The target was a sigma24 homolog from Bacillota, a specialized sigma subunit of DNA-directed RNA polymerase. Its binding site lay in the largely helical C-terminal region, where hydrophobic side chains sat among charged ones.

Target sequence: MEDKKLMRQIKQGNSHALDILIRKYYNDIYSYCFRRTTNATVAADLTQEVFLKLSKYIHNYVHKGKFRNYLFIIARNICNDYYTKRGTVVEDIDLLDIPDHDSNFNRLERSEIILKALDSLPDIQKDVIILRFYQDMKVKEISEITGASIATTKSRLKQGLDKLKKNLSKGDVF

Starting minibinder, 66 residues: NVPRKLGEIYLKYISLLKTSGESKKELAKPAIEEMAEVIDDATDISDDERLEEFKVFFRYVIKFLN

The two are predicted to dock like this:
């Protein structure tokens, strides 16, 4: 079912359509939050916040691009708020961070080497690398999601990739 | 050209992983170093081409380490 149709149904009061959107995008958002925070419990909490904000703001949704990109605007802002002025993350016992489920681990970054290399980057460079290479977004889409210019986005990508390459080939991540 | 060279390096190290008795951890650093040299040698390309070559590089690194 196309996202545009689901969005229209949600605005008309169909709560089942919202459940379909959440199930469709949950793993994408969780994986993004996990790579941003390198903490499975925090990633689960932030993912829940993303979909709570979606449900709150969906009636005012006016973004003409892909719905997925709108969702990542919300997710990025929530992750940024976690790093700056986020209060205590509410522990949710249904989301206890003991990730022994095969589906979650099979879809997450398995290599501690890559995770260490990503974690060594400044957050603004790590964010654009995750969006470009794990979420397969084009530079123009990343520019729209982050609010940075195309030139700034390319510069962040270049600087982050140069550091990532150096850390992977010659760094202490091995 | 760069994607082909990176693919050749990947296949070389996958073959070594199967035949040499060395672990993936032992082979990862030299494999990534060879791939990084291919990227470093590509000097007369646009910024957009460089980003696409990094995408191929990073995907091979992820594929090897998984």
């Amino acid at each position: 079912m196309e996202d545009k149709k689901l969005m229209r149904q949600i605005k008309q009061g169909n709560s089942h359509a919202l459940d379909i959107l959440i199930r469709k995008y949950y793993n994408d958002i969780y994986s993004y939050c996990f790579r941003r925070t390198t903490n499975a419990t925090v990633a689960a909490d932030l993912t829940q916040e993303v979909f709570l904000k979606l449900s709150k703001y969906i009636h005012n949704y006016v973004h003409k691009g892909k719905f997925r990109n709108y969702l990542f605007i919300i997710a990025r802002n929530i992750c940024n708020d976690y790093y700056t002025k986020r209060g205590t993350v509410v522990e949710d016992i249904d989301l206890l961070d003991i990730p022994d489920h095969d589906s979650n681990f099979n879809r997450l970054e398995r290599s501690e080497i890559i995770l260490k290399a990503l974690d060594s980057l400044p957050d603004i460079q790590k964010d654009v690398i995750i969006l470009r290479f794990y979420q397969d977004m084009k530079v123009k889409e990343i520019s729209e999601i982050t609010g940075a210019s195309i030139a700034t986005t390319k510069s962040r990508l270049k600087q982050g990739l140069d550091k990532l390459k150096k850390n992977l080939s010659k760094g202490d991540v091995f | 050209n760069v994607p082909r060279k990176l693919g050749e390096i990947y296949l070389k190290y996958i073959s070594l992983l199967k035949t040499s008795g060395e672990s993936k951890k032992e082979l990862a650093k030299p494999a990534i170093e060879e791939m990084a040299e291919v990227i470093d040698d590509a000097t007369d390309i646009s910024d957009d081409e460089r980003l696409e070559e990094f995408k191929v590089f990073f995907r091979y690194v992820i594929k090897f380490l998984n």

All structures and outcomes here came from computer prediction, with nothing measured in a lab. Each variant made one swap in the working design, meaning the best so far, and was compared with it.

## Variant 1: p.Phe54Ile

Phe54, in binder helix 3, rested against target Leu161 and Lys165. Isoleucine came out ahead in the prediction and entered the working design.

Ile54 kept only the Leu161 contact, but its neighbours shifted. Binder Leu51 reached target Lys158, while binder Phe58 traded target Ile114, Tyr134 and Leu168 for Ile129 and Leu161. A smaller aliphatic side chain may have let the helix settle more comfortably.

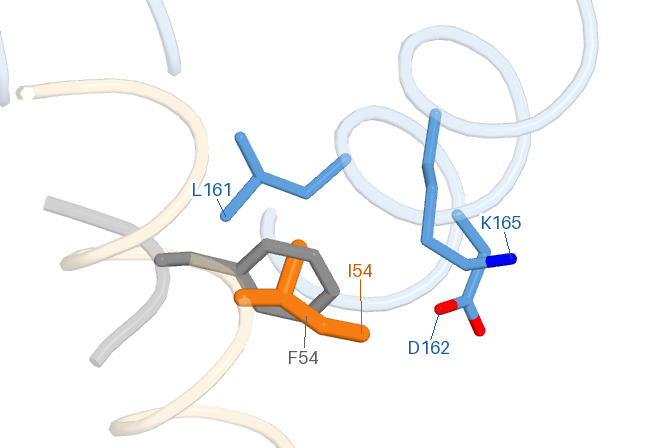
The p.Phe54Ile swap, with the old side chain gray, the new one orange, and target Leu161, Asp162 and Lys165 blue. These views use one predicted model apiece and draw its polar contacts as dashes; a bond that most other predictions lack is treated as absent in the text.

## Variant 2: p.Asn66Leu

Asn66, the binder's last residue, made a backbone hydrogen bond with target Arg110. Leucine was predicted to be strongly deleterious and was dropped. No reliable bound arrangement emerged, so the cause stayed unclear, particularly as a backbone bond need not depend on the side chain.

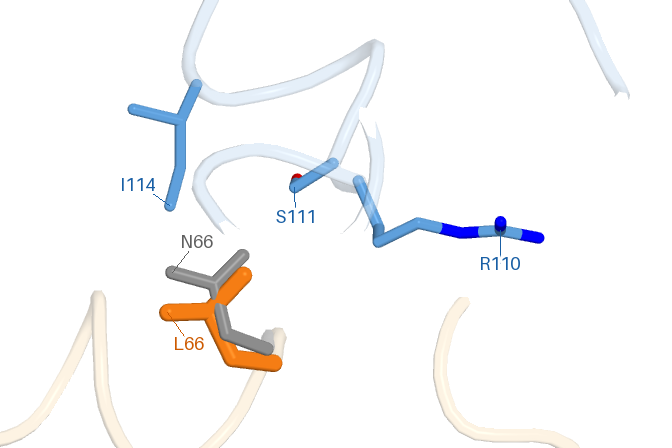
The p.Asn66Leu swap beside target Arg110, Ser111 and Ile114.

## Variant 3: p.Ser23Thr

Ser23 sat in a binder loop with no consistent target contact. The swap was predicted to be neutral, and serine stayed. Threonine found no lasting partner either, so its extra methyl group probably had little to act on.

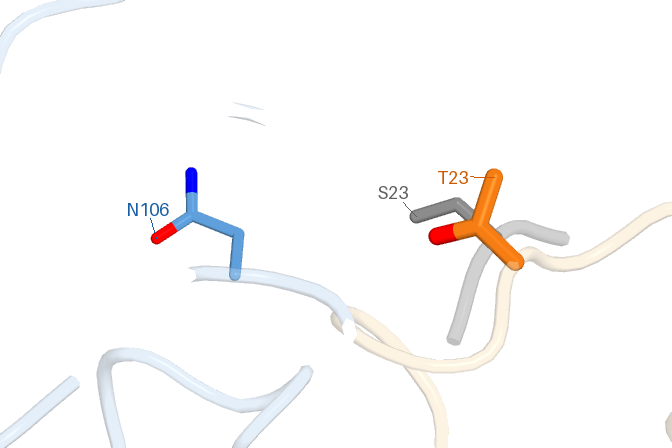
The p.Ser23Thr swap with target Asn106.

## Variant 4: p.Ile62Gly

In binder helix 3, Ile62 leaned on the target's aromatic pair, Phe133 and Tyr134. Glycine came out far behind in the prediction and was rejected.

The binder could no longer be placed with confidence. Glycine removes the hydrophobic side chain and also favors helices poorly, so lost packing, a looser helix or both could have been responsible.

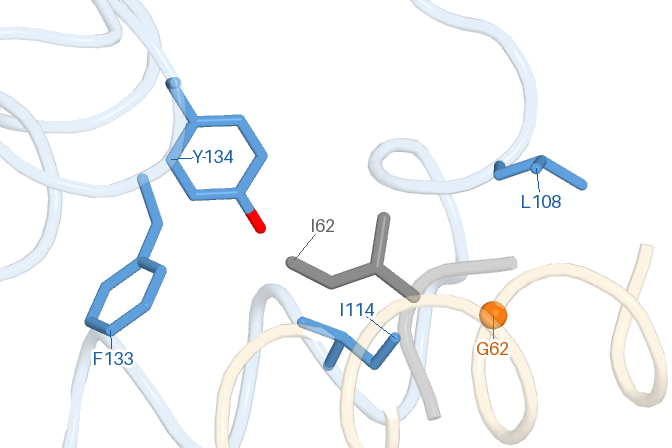
The p.Ile62Gly swap among target Leu108, Ile114, Phe133 and Tyr134.

## Variant 5: p.Lys55Glu

Lys55, in binder helix 3, touched target Phe133 but held its positive charge close to target Arg132. The prediction put glutamate far ahead, and it joined Ile54 in the working design.

Glu55 formed a salt bridge with Arg132 while still lying against Phe133. Binder Arg50 also gained target Lys158, and Ile54 gained target Asp162 and Lys165. Turning repulsion into attraction without giving up packing was the likeliest reason for the large gain.

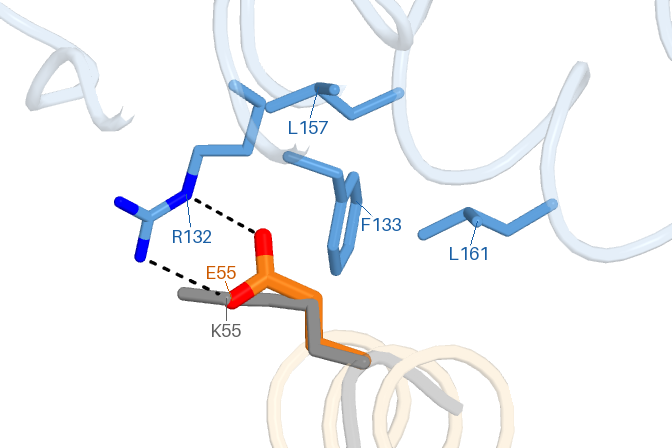
The p.Lys55Glu swap with target Arg132, Phe133, Leu157 and Leu161.

## Variant 6: p.Leu11Glu

Leu11, in binder helix 1, had no regular partner on the target. Glutamate came out level in the prediction and was not kept. It also stayed off the target. Binder Ile54 lost target Asp162 and Lys165, which suggested that those contacts mattered little by themselves.

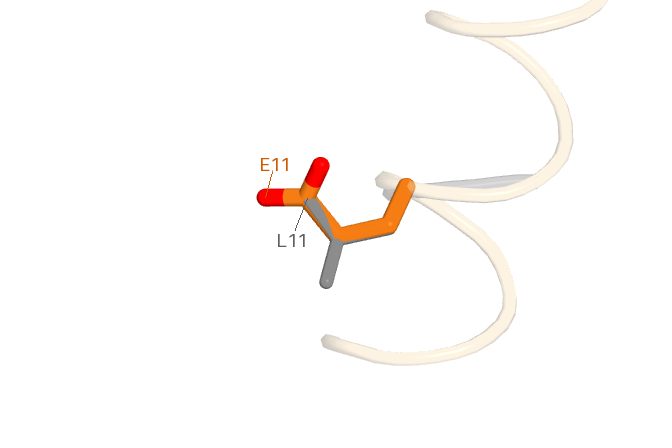
The p.Leu11Glu swap, with no target residue near enough to draw.

## Variant 7: p.Lys25Arg

From binder helix 2, Lys25 only grazed target Phe105 and Phe174. Arginine made no appreciable predicted difference, so lysine remained. Arg25 settled against Phe174 while binder Ile32 lost touch with that ring, perhaps an even exchange.

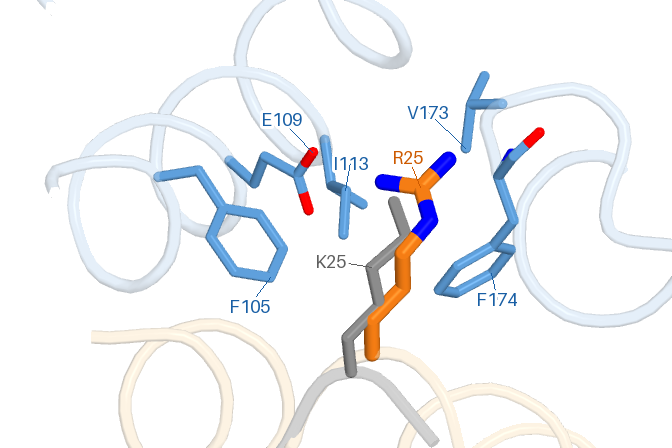
The p.Lys25Arg swap near target Phe105, Ile113 and Phe174.

## Variant 8: p.Ile39Leu

Ile39, in binder helix 2, lay against target Lys165. Leucine was predicted to be neutral and was set aside. It met the same lysine, whose long hydrocarbon stem apparently suited either isomer.

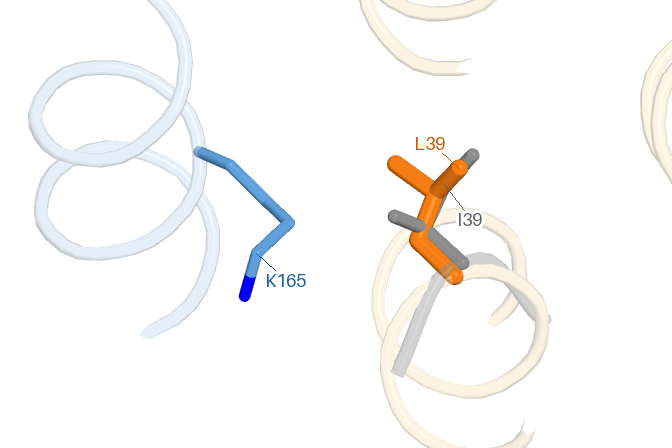
The p.Ile39Leu swap beside target Lys165.

## Variant 9: p.Asn66Val

In the current working design, the terminal Asn66 just brushed target Arg110 and Ser111. Valine finished about even in the prediction and was not adopted.

Val66 made only glancing contact with Arg110. That target residue lost a backbone hydrogen bond with binder Leu65, but also its closeness to the like charge of binder Lys24, possibly offsetting changes. Asparagine was thus dispensable here, and the contacts did not explain why leucine had fared so badly in the earlier background.

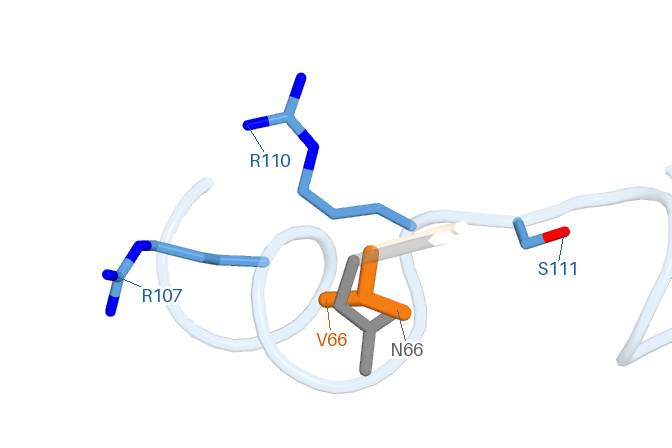
The p.Asn66Val swap with target Arg107, Arg110 and Ser111.

## Variant 10: p.Arg59Glu

Arg59, one turn beyond Glu55 on binder helix 3, touched target Phe133 and sat near the positive target Arg132. Reversing its charge was predicted to be neutral, and arginine stayed.

Glu59 kept the Phe133 contact and removed the like-charge pairing but, unlike Glu55, made no salt bridge. Arg132 may already have been well served by Glu55.

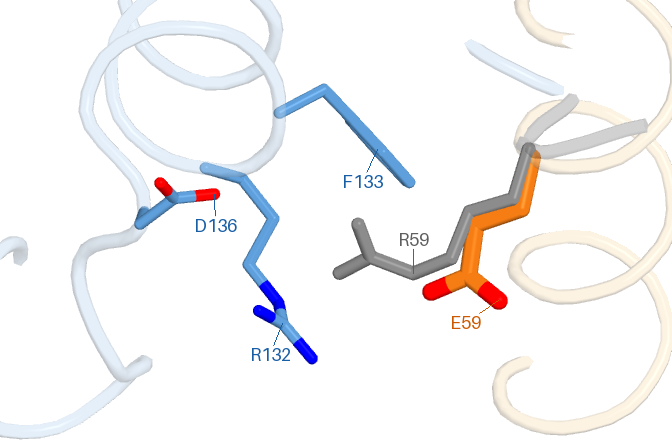
The p.Arg59Glu swap near target Arg132, Phe133 and Asp136.

## Variant 11: p.Arg59Leu

The same binder arginine, next to target Arg132 and Phe133, was swapped for an uncharged residue. The prediction barely moved, leaving the working design as it was. Leu59 also rested on Phe133. With positive, negative and nonpolar side chains faring alike, charge seemed unimportant at this position.

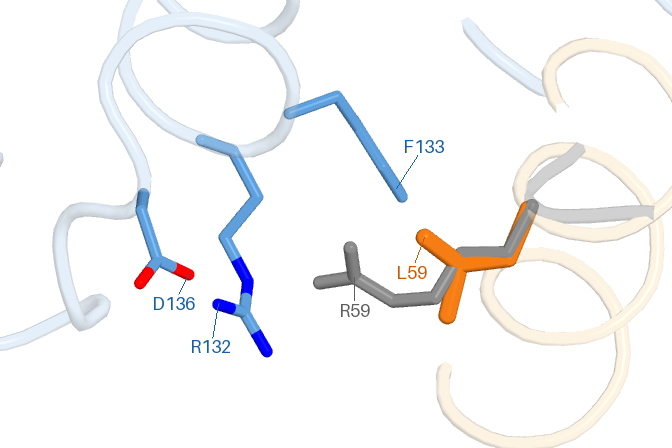
The p.Arg59Leu swap near target Arg132, Phe133 and Asp136.

## Variant 12: p.Lys25Trp

Binder Lys25, in faint contact with target Phe105 and Phe174, gave way to a large aromatic residue. This variant came out neither ahead nor behind in the prediction and was not retained. Trp25 reached target Ile113, but added packing at this apparently peripheral spot seemed to count for little.

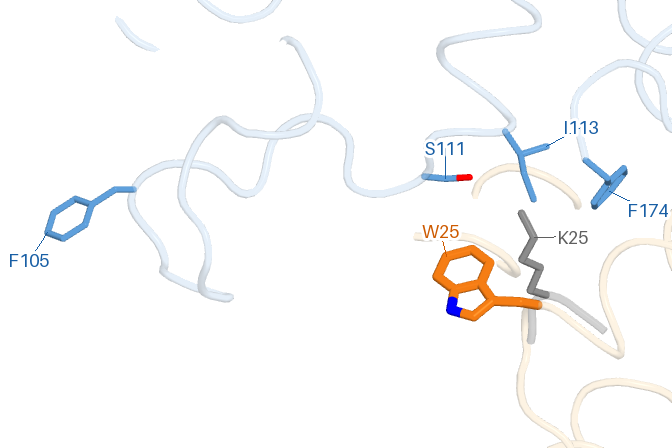
The p.Lys25Trp swap with target Phe105, Ser111, Ile113 and Phe174.

## Variant 13: p.Lys29Arg

Lys29, in binder helix 2, lay along target Gly171 and Phe174. Arginine was predicted to be neutral and was not carried forward.

Arg29 kept both contacts and added a hydrogen bond to the backbone of target Lys170, while binder Ile54 lost target Asp162 and Lys165. Hydrogen bonds near an interface's edge compete with water, which may have limited this one's value.

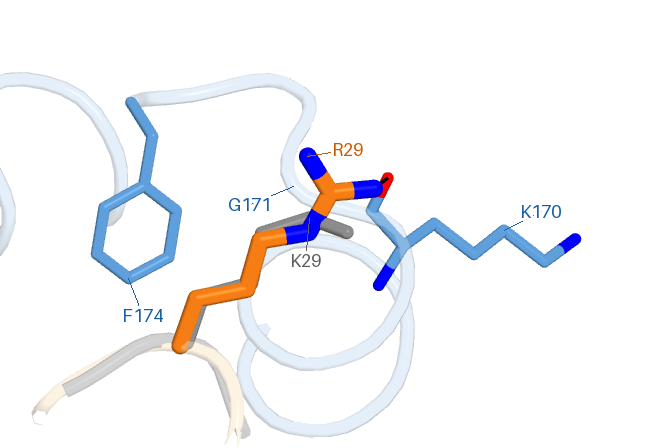
The p.Lys29Arg swap beside target Lys170, Gly171 and Phe174.

## Variant 14: p.Ile54Leu

Binder Ile54 now touched target Leu161, Asp162 and Lys165. Leucine was predicted to be beneficial and replaced it in the working design.

Leu54 held those contacts and added target Lys158. Farther along helix 3, Phe57 met target Leu168 and Val61 met target Ile114. Target Arg110 lost both its backbone hydrogen bond with binder Leu65 and its proximity to binder Lys24. Leucine branches farther from the backbone than isoleucine, favors helices more and is less bulky than phenylalanine, so it plausibly seated the helix better than either.

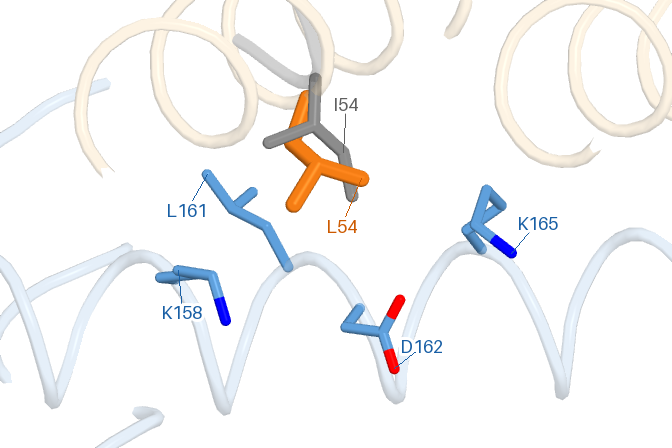
The p.Ile54Leu swap among target Lys158, Leu161, Asp162 and Lys165.

## Variant 15: p.Asp47Gln

Asp47, early in binder helix 3, rested against target Lys158. Glutamine left the prediction essentially unchanged, and aspartate stayed. Gln47 only skimmed the lysine, suggesting that neither the charge nor the contact contributed much.

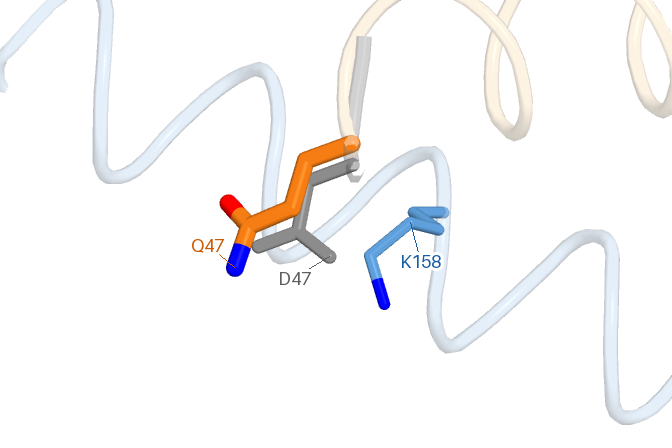
The p.Asp47Gln swap beside target Lys158.

## Variant 16: p.Asp47Glu

Binder Asp47, still against target Lys158, was lengthened by one methylene group. The variant came out level in the prediction and was not kept. Glu47 did form a salt bridge with Lys158, but the cost of ordering and desolvating two flexible side chains may have cancelled the attraction.

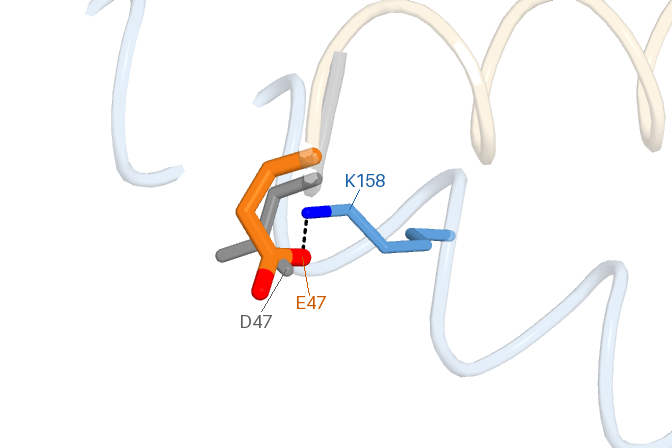
The p.Asp47Glu swap beside target Lys158.

## What the predictions favored

The best design was variant 14, p.Phe54Leu/p.Lys55Glu relative to the start. It came out far ahead of the starting design in the prediction, with a confidently modelled interface.

Final sequence: NVPRKLGEIYLKYISLLKTSGESKKELAKPAIEEMAEVIDDATDISDDERLEELEVFFRYVIKFLN

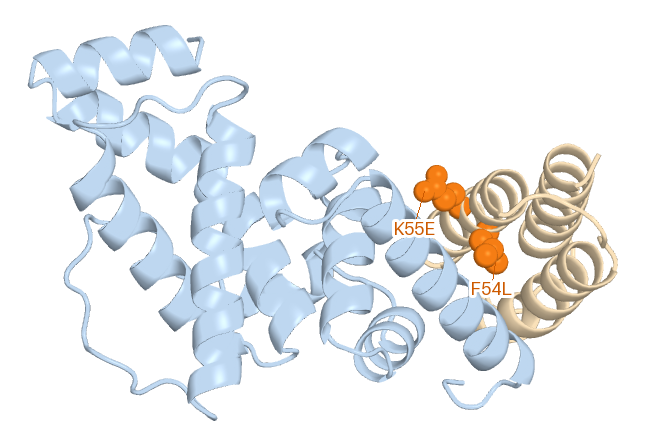
The final complex, with the target pale blue, the binder pale orange and the p.Phe54Leu/p.Lys55Glu side chains as orange spheres.

Binder helix 3 carried most of the modelled interface. Leu51, Leu54, Phe57, Phe58, Val61, Ile62 and Leu65 covered a target surface that included Ile114, Phe133, Tyr134, Leu157, Leu161 and Leu168. Helix 2 added packing from Ala28 to Ile39, and binder Asp40 and Asp48 paired with target Lys165 and Lys154, respectively. Most of these positions were never varied, so their roles rested on contacts alone.

The predictions favored an aliphatic residue at binder position 54, leucine over isoleucine, an acid at 55 facing target Arg132, and a substantial hydrophobic side chain at 62. They disfavored lysine at 55, glycine at 62 and, for unclear reasons, leucine at 66. Positions 11, 23, 25, 29, 39, 47 and 59 tolerated the swaps tried but gained nothing, even from a new hydrogen bond or salt bridge. The predicted gains came from matching shape and charge in the middle of helix 3.